Scientist: The target is a protein-serine/threonine phosphatase from Mesangiospermae.

Target sequence: MASGREILHKMKEKVQEKVGLGSTAESGKGKSTASKNIKHGYHLVEGKSLHPMEDYVVAEFKHVGDSELGLFAIFDGHLSQVIPDYLKSHLFYNILNEPDFWIEPENAIRKGYRITDQDILEKAVDLGQGGSTAVTAILINGQKLVIANVGDSRAVICKNGEAKQLSVDHEPTTEKESIENRGGFVSNFPGDVARVDGQLAVARAFGDKSLKEHLSSEPDVTVEIIDDDTEILILASDGLWKVMTNQEAVDAIRNVKDAWSAAKRLTDEAVKRNSTDDISCIVVTF

Starting binder: FREWLDWLQEEAAAAGDDDQKALRHTLTMANFLLRQMREEGDPEYEEEMEEVRELIRELKRRIQ

In silico complex, binder last:
């Protein structure tokens, strides 16, 4: 006999199919006050699974002294809404409180990531099990873009019509040696993707206390200088990237003027392509 | 779940008692599978869950 959980899952799937899109969506937009042409928009769509939405975003321009910071992030949770929500509330705060942020932002970001993960692990009794990926973008005065990533969300920039991936996806197969050197292993059940200790499908993440000795939370950090060739920045969770290449995403929105409309077009297209995961997208236009 | 359980049983049978690393990896994955079955909460899986529990007991006896 089917369980109550299975019955609810089937009902959720039927409702989502009937309306043609995910049952829950979130969106927003904004613009730089210091740079006339820089705008952002975001759109999130809840996946088809039984668990609640675990993708969280930050998208804002913030004034600090004489400077303006664009702060953009996607936190893709797994087995937790609390961990990605914690990142939304604390990660940029911890980064910006590093005393050397304005001199060495890359180093400040690495320290902020480390301190935030330490806090999460120390609070695991209260914050629970599970974890989250993170991709963050800090746009300093509209000119210097600093990307940091743990996990398999992704940042892609469009320059002169060409997609350029700025982040590195952290997958178990590509980080197998590091995982094994830490005492873990990479394996998968038949028909499934590779997983750390047969469990987690990303190789780096915040939280995941029970697996942490075998994972890294160290971000890959990349600096990009914004110039006249720079058209678009896309941040998205793997719900988008599972069904769309970097260039496909750029091509779909390159001529869309409104950043919110561009983000929605990408999430709509991912739904059309049968992405079943939570889908989150932030678009920044330059 | 039946395909995943069958696979684990084969991995355990293929591992010699001297291959303690393979036994520990198989145990880790068996515990994960049992958790997934329990989170589903479907009594349809009760036979499979008992087979996983037996595999876990076997692996624990073989691991030093």
């Amino acid at each position: 006999m089917a369980s109550g959980r299975e019955i609810l899952h089937k009902m959720k799937e039927k409702v989502q199919e009937k309306v043609g899109l995910g049952s829950t969506a979130e969106s927003g937009k904004g613009k730089s006050t210091a740079s006339k042409n820089i705008k952002h928009g975001y759109h999130l769509v809840e996946g088809k699974s039984l668990h609640p939405m675990e993708d969280y975003v930050v998208a804002e321009f913030k004034h600090v002294g004489d400077s303006e910071l664009g702060l953009f992030a996607i936190f893709d949770g797994h087995l937790s809404q609390v961990i990605p929500d914690y990142l939304k509330s604390h990660l940029f705060y911890n980064i910006l409180n590093e005393p050397d942020f304005w001199i060495e932002p890359e180093n400040a970001i690495r320290k902020g990531y480390r301190i935030t993960d330490q806090d999460i692990l120390e609070k695991a009794v209260d914050l629970g099990q599970g974890g989250s990926t993170a991709v963050t973008a800090i746009l300093i005065n509209g000119q210097k873009l600093v990307i940091a990533n743990v996990g398999d969300s992704r940042a892609v920039i469009c320059k002169n019509g060409e997609a350029k991936q700025l982040s590195v996806d952290h997958e178990p197969t590509t980080e197998k040696e590091s995982i094994e050197n830490r005492g873990g292993f990479v394996s998968n059940f038949p028909g499934d993707v590779a997983r750390v200790d047969g469990q987690l499908a990303v190789a780096r993440a915040f939280g995941d206390k029970s697996l942490k000795e075998h994972l890294s939370s160290e971000p890959d950090v990349t600096v990009e200088i914004i110039d006249d060739d720079t058209e678009i920045l896309i941040l998205a969770s793997d719900g988008l990237w599972k069904v769309m290449t970097n260039q496909e995403a750029v091509d779909a929105i390159r001529n869309v003027k409104d950043a919110w409309s561009a983000a929605k077009r990408l999430t709509d297209e991912a739904v059309k392509r049968n992405s079943t995961d939570d889908i989150s997208c932030i678009v920044v236009t330059f | 779940f039946r395909e995943w359980l069958d696979w684990l049983q084969e991995e355990a049978a293929a591992a010699g008692d001297d291959d303690q690393k393979a036994l520990r990896h198989t145990l880790t994955m068996a515990n994960f599978l049992l958790r997934q079955m329990r989170e589903e909460g479907d009594p349809e899986y009760e036979e499979e869950m008992e087979e996983v529990r037996e595999l876990i007991r076997e692996l624990k006896r073989r691991i030093q």

Colleague: Every structure and outcome here is a computer prediction, with nothing measured in a lab.

Scientist: What happens with His25→Tyr + Arg35→Leu + Gly41→Asp in the binder?

Colleague: On helix 2, His25 rests against target Phe185 and Arg35 hydrogen-bonds to target Gln199; Gly41, in a loop, has no steady contact. This design is expected to be a much weaker binder than the start, which remains the working design. It has no reliable placement, so contacts cannot explain the loss.

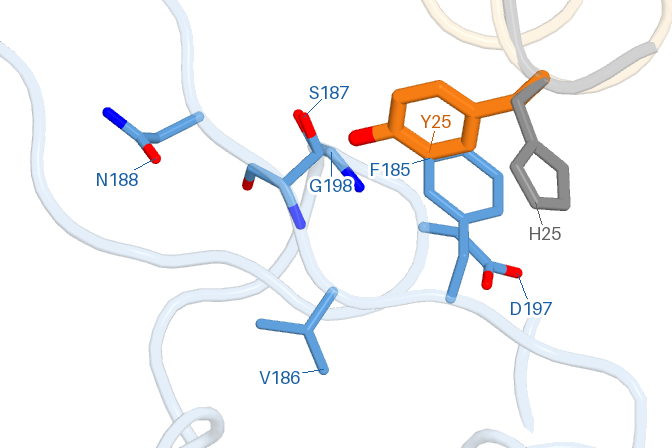
His25→Tyr on the earlier pose near target Phe185 and Ser187, with the old side chain gray, the new orange and target residues blue. Here and below, any dashes link polar atoms that lie close in one sampled model; the discussion ignores those that don't recur across predictions.

Scientist: And Leu8→Phe + His25→Trp?

Colleague: Leu8, on helix 1, touches target Phe189, while His25 meets target Phe185. A much weaker binder is expected, so neither change stays. Its position is uncertain; the larger rings may crowd the interface.

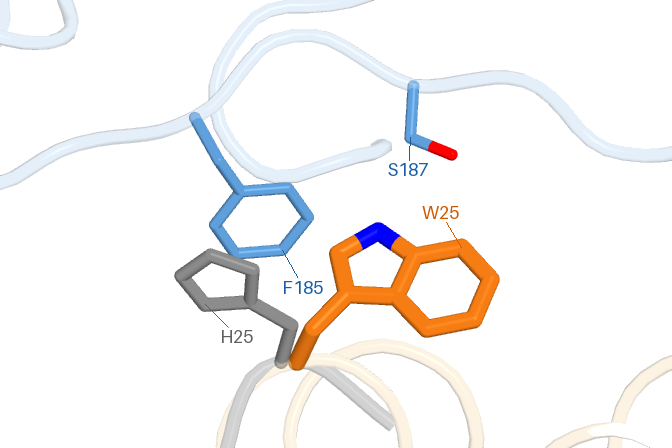
His25→Trp on the earlier pose, near target Phe185 and Ser187.

Scientist: What about Phe32→Gly + Glu39→Tyr, both on helix 2?

Colleague: Phe32 lies against target Phe189 and Gln199; Glu39 has no steady partner. The result is expected to be a stronger binder and becomes the working design. The binder shifts, and Tyr39 nestles among target His51, Glu54, Leu79 and Ser80, hydrogen-bonding to Glu54 and the Ser80 backbone. Binder Thr28 gains a backbone hydrogen bond to target Gln199, and binder Arg35 reaches target Leu79. Glycine may allow a closer approach while tyrosine adds an anchor, but their effects are not separated.

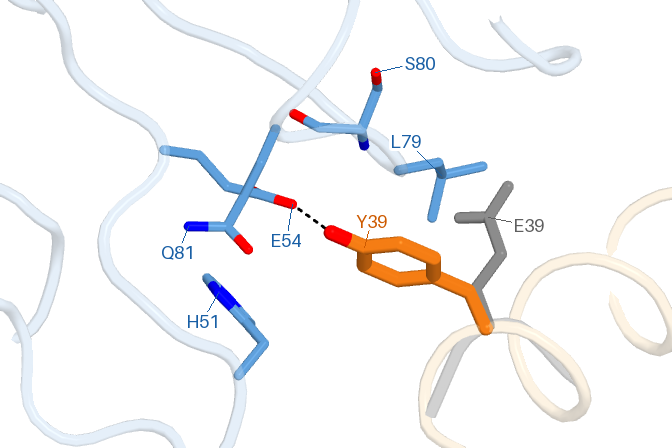
Glu39→Tyr near target His51, Glu54, Leu79 and Ser80, with the old binder overlaid on the new pose.

Scientist: How does His25→Gln fare?

Colleague: His25 still leans on target Phe185. Binding is expected to be about the same, and histidine stays. Glutamine keeps that contact, suggesting a ring is unnecessary here.

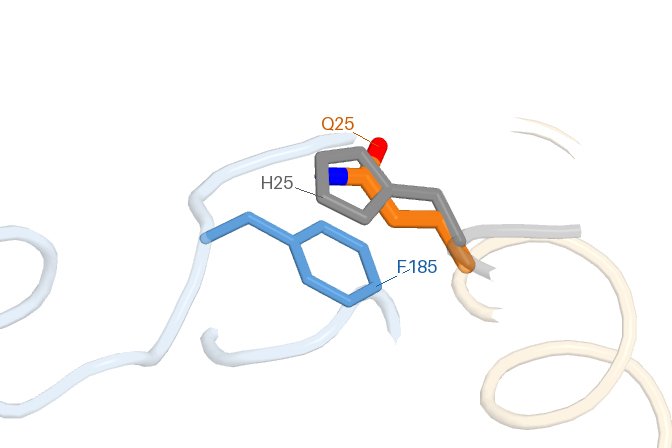
His25→Gln beside target Phe185.

Scientist: What follows from Tyr39→Arg + Glu44→Ala + Tyr45→Leu?

Colleague: Tyr39 occupies the patch around target Glu54. On helix 3, Glu44 grazes target Arg5 and Tyr45 has no steady contact. This is expected to be a weaker binder than the working design. Arg39 forms a salt bridge with target Glu54 and touches Leu79, but loses His51 and Ser80; the other replacements make no steady contact. Charge pairing may not make up for tyrosine's broader fit.

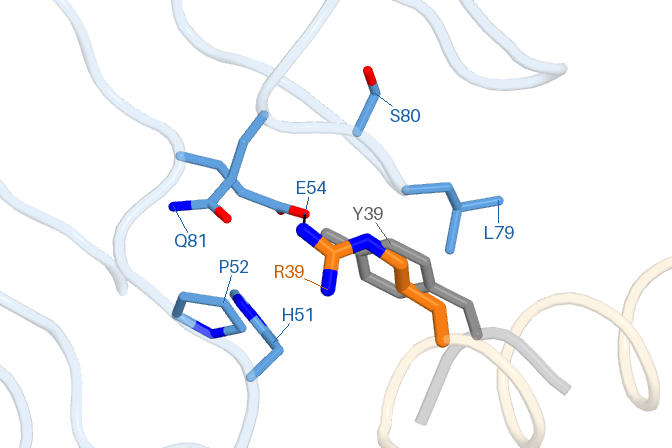
Tyr39→Arg among target His51, Glu54, Leu79 and Ser80.

Scientist: And Trp4→Arg + His25→Gln + Tyr39→Ala?

Colleague: Trp4, on helix 1, contacts target Phe189 and Asp192, His25 meets target Phe185, and Tyr39 holds the target's Glu54 patch. The expectation is a weaker binder. Arg4 keeps target Phe189 and pairs with Asp192, but approaches the target's like-charged Arg195. Ala39 only brushes target Leu79. Since Gln25 alone makes little difference, repulsion or the missing tyrosine seems likelier to be responsible.

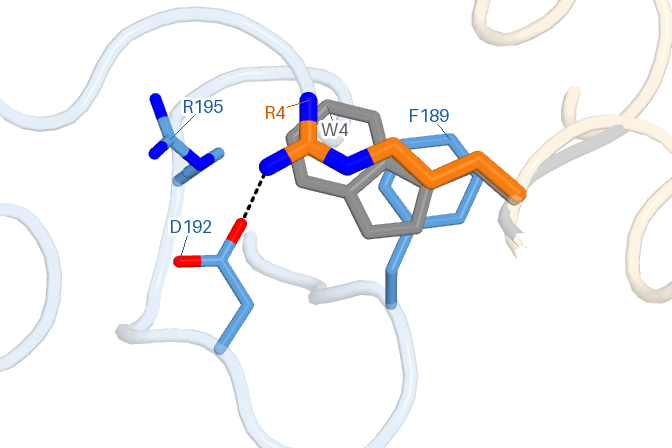
Trp4→Arg near target Phe189, Asp192 and Arg195, with the old binder overlaid on the new pose.

Scientist: What of Met29→Phe + Gln36→Glu + Glu40→Phe, along helix 2?

Colleague: Met29 sits against target Phe185, Ser187, Phe189 and Gly198. Gln36 skims target Leu79, Arg195 and Gln199, and Glu40 grazes target His51. Together the changes are expected to give a weaker binder. Yet Phe29 adds target Asn188, Glu36 forms a salt bridge with target Arg195, and Phe40 reaches target Leu50. These gains leave the decline unexplained.

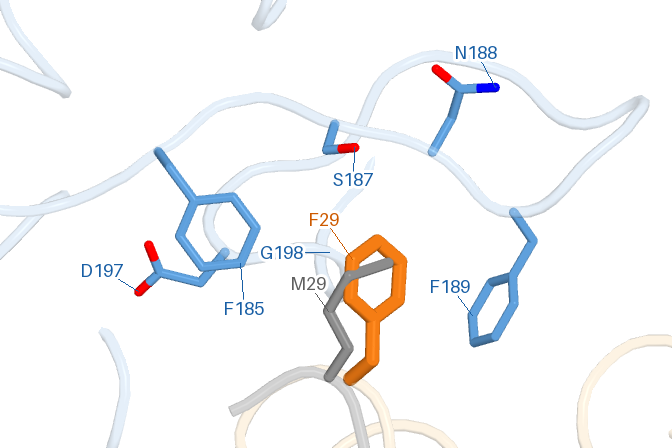
Met29→Phe beside target Phe185, Ser187, Asn188 and Phe189.

Scientist: How about Trp7→Phe + Tyr39→Asn?

Colleague: Trp7, on helix 1, covers target Phe189 and Pro190; Tyr39 hydrogen-bonds to target Glu54 and Ser80. This pair is expected to make a much weaker binder. No dependable pose emerges, perhaps because two anchoring side chains shrink at once.

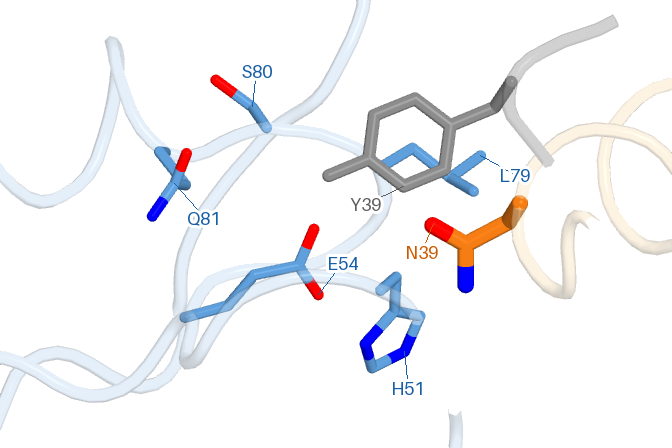
Tyr39→Asn near target His51, Glu54, Leu79 and Ser80.

Scientist: What does Thr28→Ser do?

Colleague: Thr28, on helix 2, touches target Phe185 and Asp197, and its backbone bonds to target Gln199. A stronger binder is expected, making this the working design. Ser28 keeps the Phe185 contact and backbone bond, adding hydrogen bonds to target Gln199 and the Asp197 backbone. Binder Met29 also gains target Asn188. Removing threonine's methyl group probably lets the hydroxyl orient toward these partners.

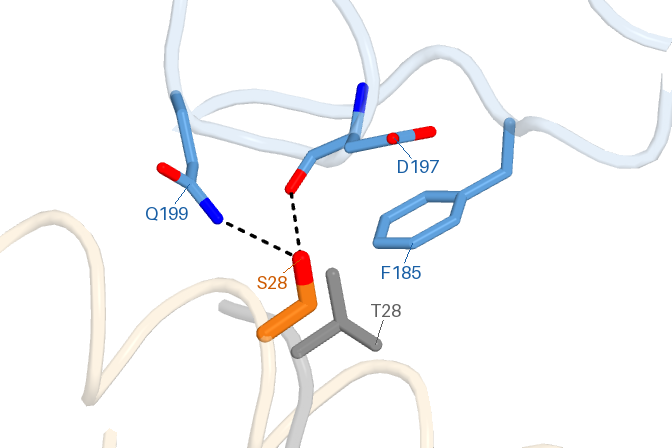
Thr28→Ser beside target Phe185, Asp197 and Gln199.

Scientist: And Trp4→Ile?

Colleague: Trp4 spans target Phe189 and Asp192. With isoleucine, the design is expected to be a weaker binder. Ile4 retains only Phe189, and binder Met29 loses target Ser187. A branched side chain may suit this surface less well than a flat ring.

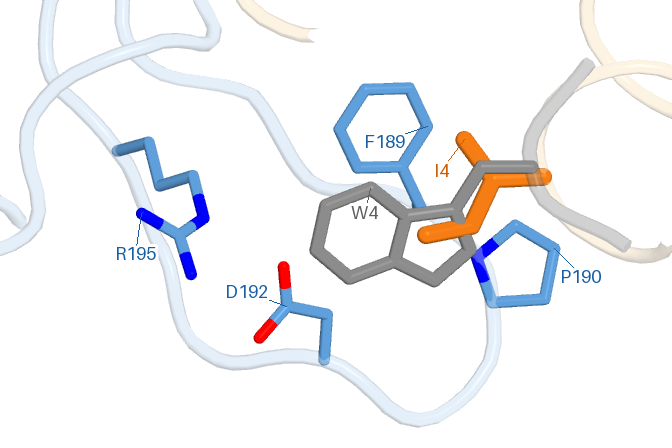
Trp4→Ile near target Phe189, Pro190 and Asp192.

Scientist: What comes of Leu8→Trp + Leu33→Met + Tyr39→Val?

Colleague: Leu8 presses on target Phe189, which Leu33 on helix 2 just reaches, and Tyr39 fills the target's Glu54 patch. The design is expected to be a much weaker binder. It cannot be placed reliably, though crowding at position 8 and losing tyrosine's hydrogen bonds are plausible causes.

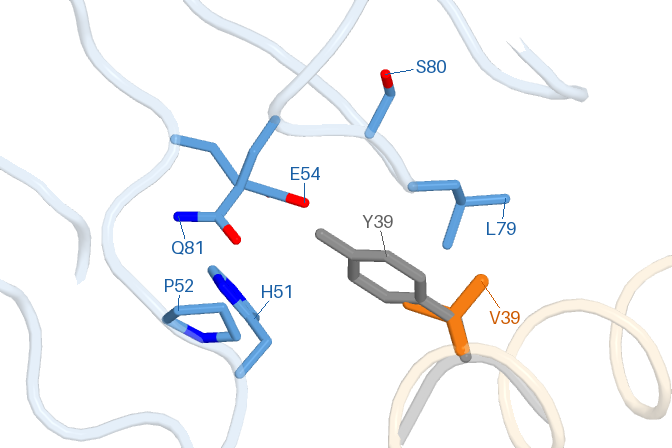
Tyr39→Val on the earlier pose, near target His51, Glu54 and Leu79.

Scientist: How does His25→Val + Gly32→Leu + Glu44→Ser compare?

Colleague: His25 contacts target Phe185, while Gly32 and Glu44 lightly touch target Gln199 and Ser3, respectively. Against the working design, a much weaker binder is expected. Val25 keeps Phe185, Leu32 meets target Arg195 and Gln199, and Ser44 grazes target Gly4. Binder Met29 loses target Ser187. Leucine may obstruct the close approach glycine allows, though the other changes could contribute.

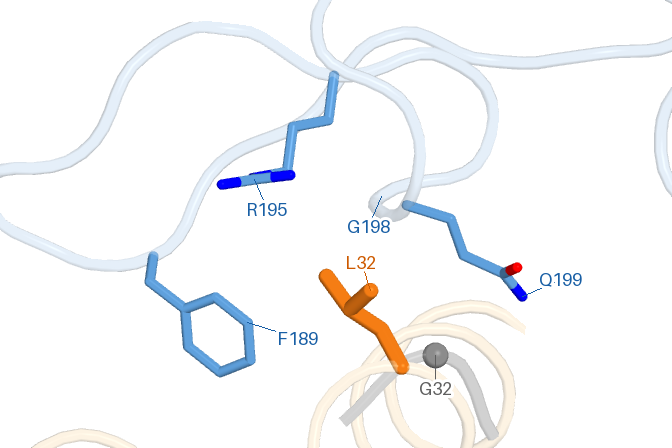
Gly32→Leu near target Phe189, Arg195 and Gln199.

Scientist: And Leu8→Ile + Gly32→Gln + Gln36→Glu?

Colleague: Leu8 lies on target Phe189; Gly32 and Gln36 brush target Gln199, the latter also Leu79 and Arg195. This combination is expected to be a weaker binder. Gln32 rests on target Gln199, Glu36 pairs with target Arg195, and binder Trp4 hydrogen-bonds to the target's Pro190 backbone, but Ile8 hardly reaches Phe189. Looser packing there, or bulk at position 32, may outweigh the gains.

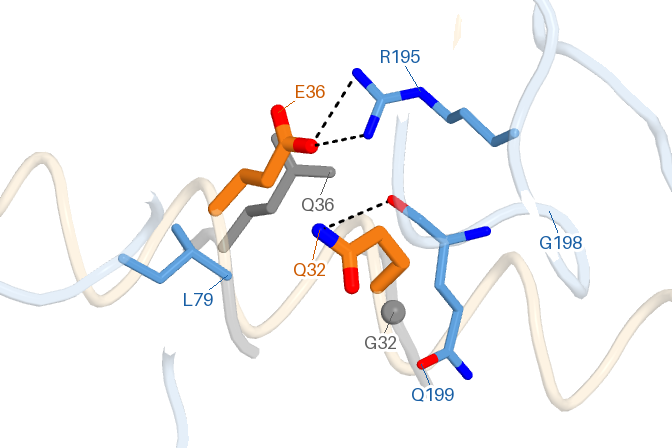
Gly32→Gln + Gln36→Glu near target Leu79, Arg195 and Gln199.

Scientist: What about Leu8→Met + Gly32→Asn?

Colleague: Again, Leu8 starts against target Phe189 and Gly32 just beside target Gln199. The expected result is a much weaker binder. Asn32 contacts Gln199 and hydrogen-bonds to the target's Gly198 backbone, but Met8 has no steady contact and binder Met29 loses target Ser187. The new bond apparently cannot offset the lost packing.

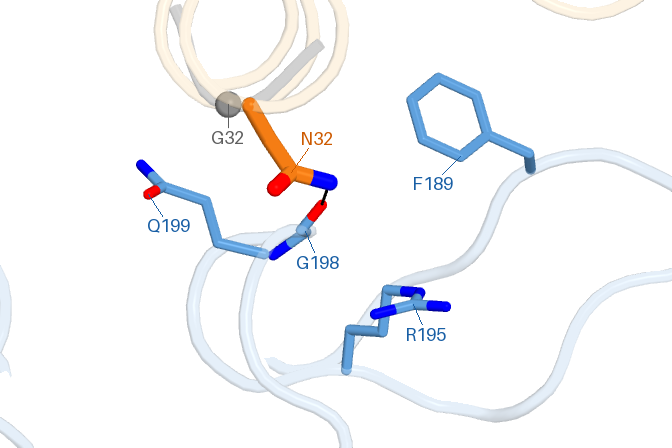
Gly32→Asn beside target Gly198 and Gln199.

Scientist: What happens with Trp7→Lys?

Colleague: Trp7 lies across target Phe189 and Pro190. This change alone is expected to yield a much weaker binder. Lys7 keeps only Pro190, and binder Met29 loses target Ser187. A thin, charged side chain probably cannot cover this hydrophobic patch as tryptophan does.

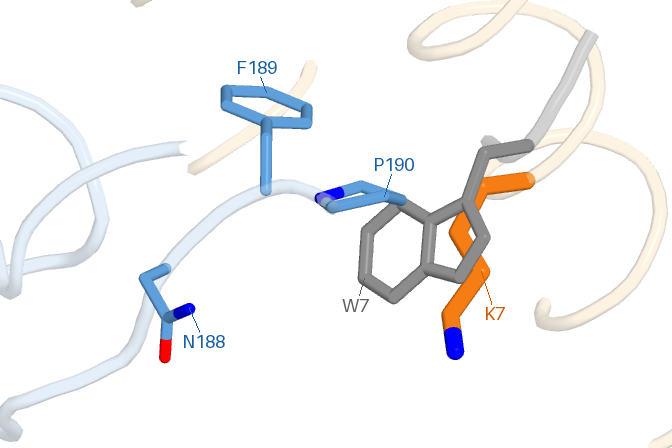
Trp7→Lys near target Asn188, Phe189 and Pro190.

Scientist: And Met29→Val + Gly32→Ser + Tyr45→Asp?

Colleague: Met29 contacts target Ser187, Asn188, Phe189 and Gly198; Gly32 skims target Gln199, and Tyr45 target Arg5. Here a much weaker binder is expected. Valine may lack methionine's reach, but without a trustworthy pose the cause stays open.

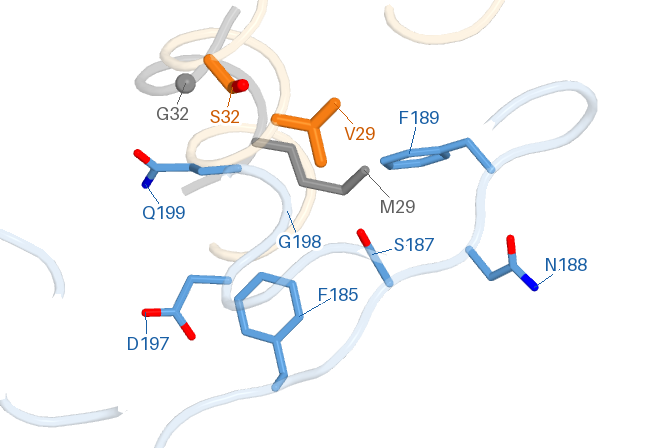
Met29→Val + Gly32→Ser near target Asn188, Phe189, Gly198 and Gln199.

Scientist: How does Phe1→Met + Trp4→His + Arg35→Lys fare?

Colleague: Phe1, at the binder's tip, has no steady contact. Trp4 touches target Phe189 and Asp192; Arg35 touches target Leu79 and bonds to Gln199. This is expected to be a stronger binder and becomes the working design. Met1 stays free, His4 keeps only Phe189, and binder Met29 loses target Ser187. Lys35 leaves Leu79 but hydrogen-bonds to target Gln199 and Ser210. That added bond may help, although no change can be credited alone.

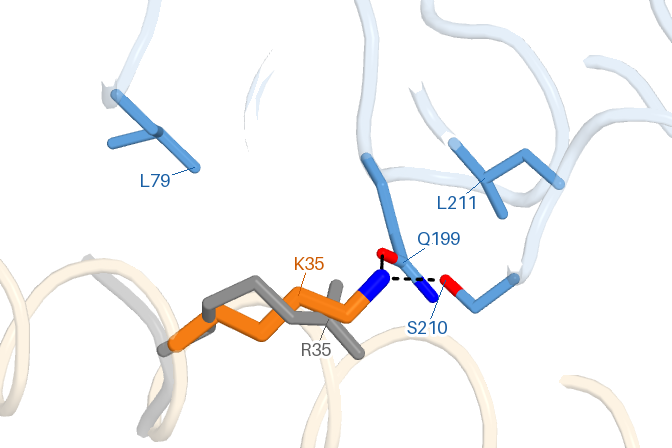
Arg35→Lys near target Leu79, Gln199 and Ser210.

Scientist: Which design is best overall?

Colleague: That one, expected to be a much stronger binder than the start. It carries Phe1→Met + Trp4→His + Thr28→Ser + Phe32→Gly + Arg35→Lys + Glu39→Tyr.

Final sequence: MREHLDWLQEEAAAAGDDDQKALRHTLSMANGLLKQMRYEGDPEYEEEMEEVRELIRELKRRIQ

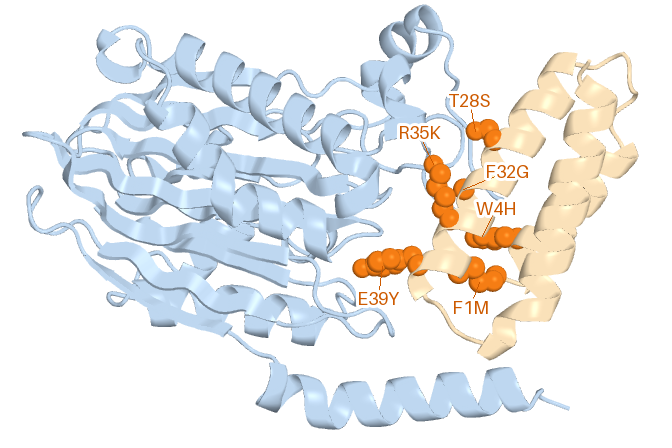
The final complex, with the target pale blue, the binder pale orange and side chains that differ from the start as orange spheres.

Scientist: What does this target want from a binder?

Colleague: The predictions favor covering target Phe189 with binder Trp7, Leu8, Met29 and a ring at position 4, while histidine or glutamine at 25 meets target Phe185. Near target Gln199, they favor small residues, with hydrogen-bonding serine at 28 and apparently glycine at 32, plus lysine at 35 reaching target Ser210. Tyrosine at 39 offers both ring and hydroxyl to the target's Glu54 patch. Binder Glu44 and Glu48 form salt bridges with target Arg5, though neither is tested alone.

The clearest things to avoid are lysine at 7 and isoleucine at 4. Combined changes also argue against replacing Leu8, Met29 or Tyr39, enlarging Gly32, or putting larger rings at 25, even where new contacts appear.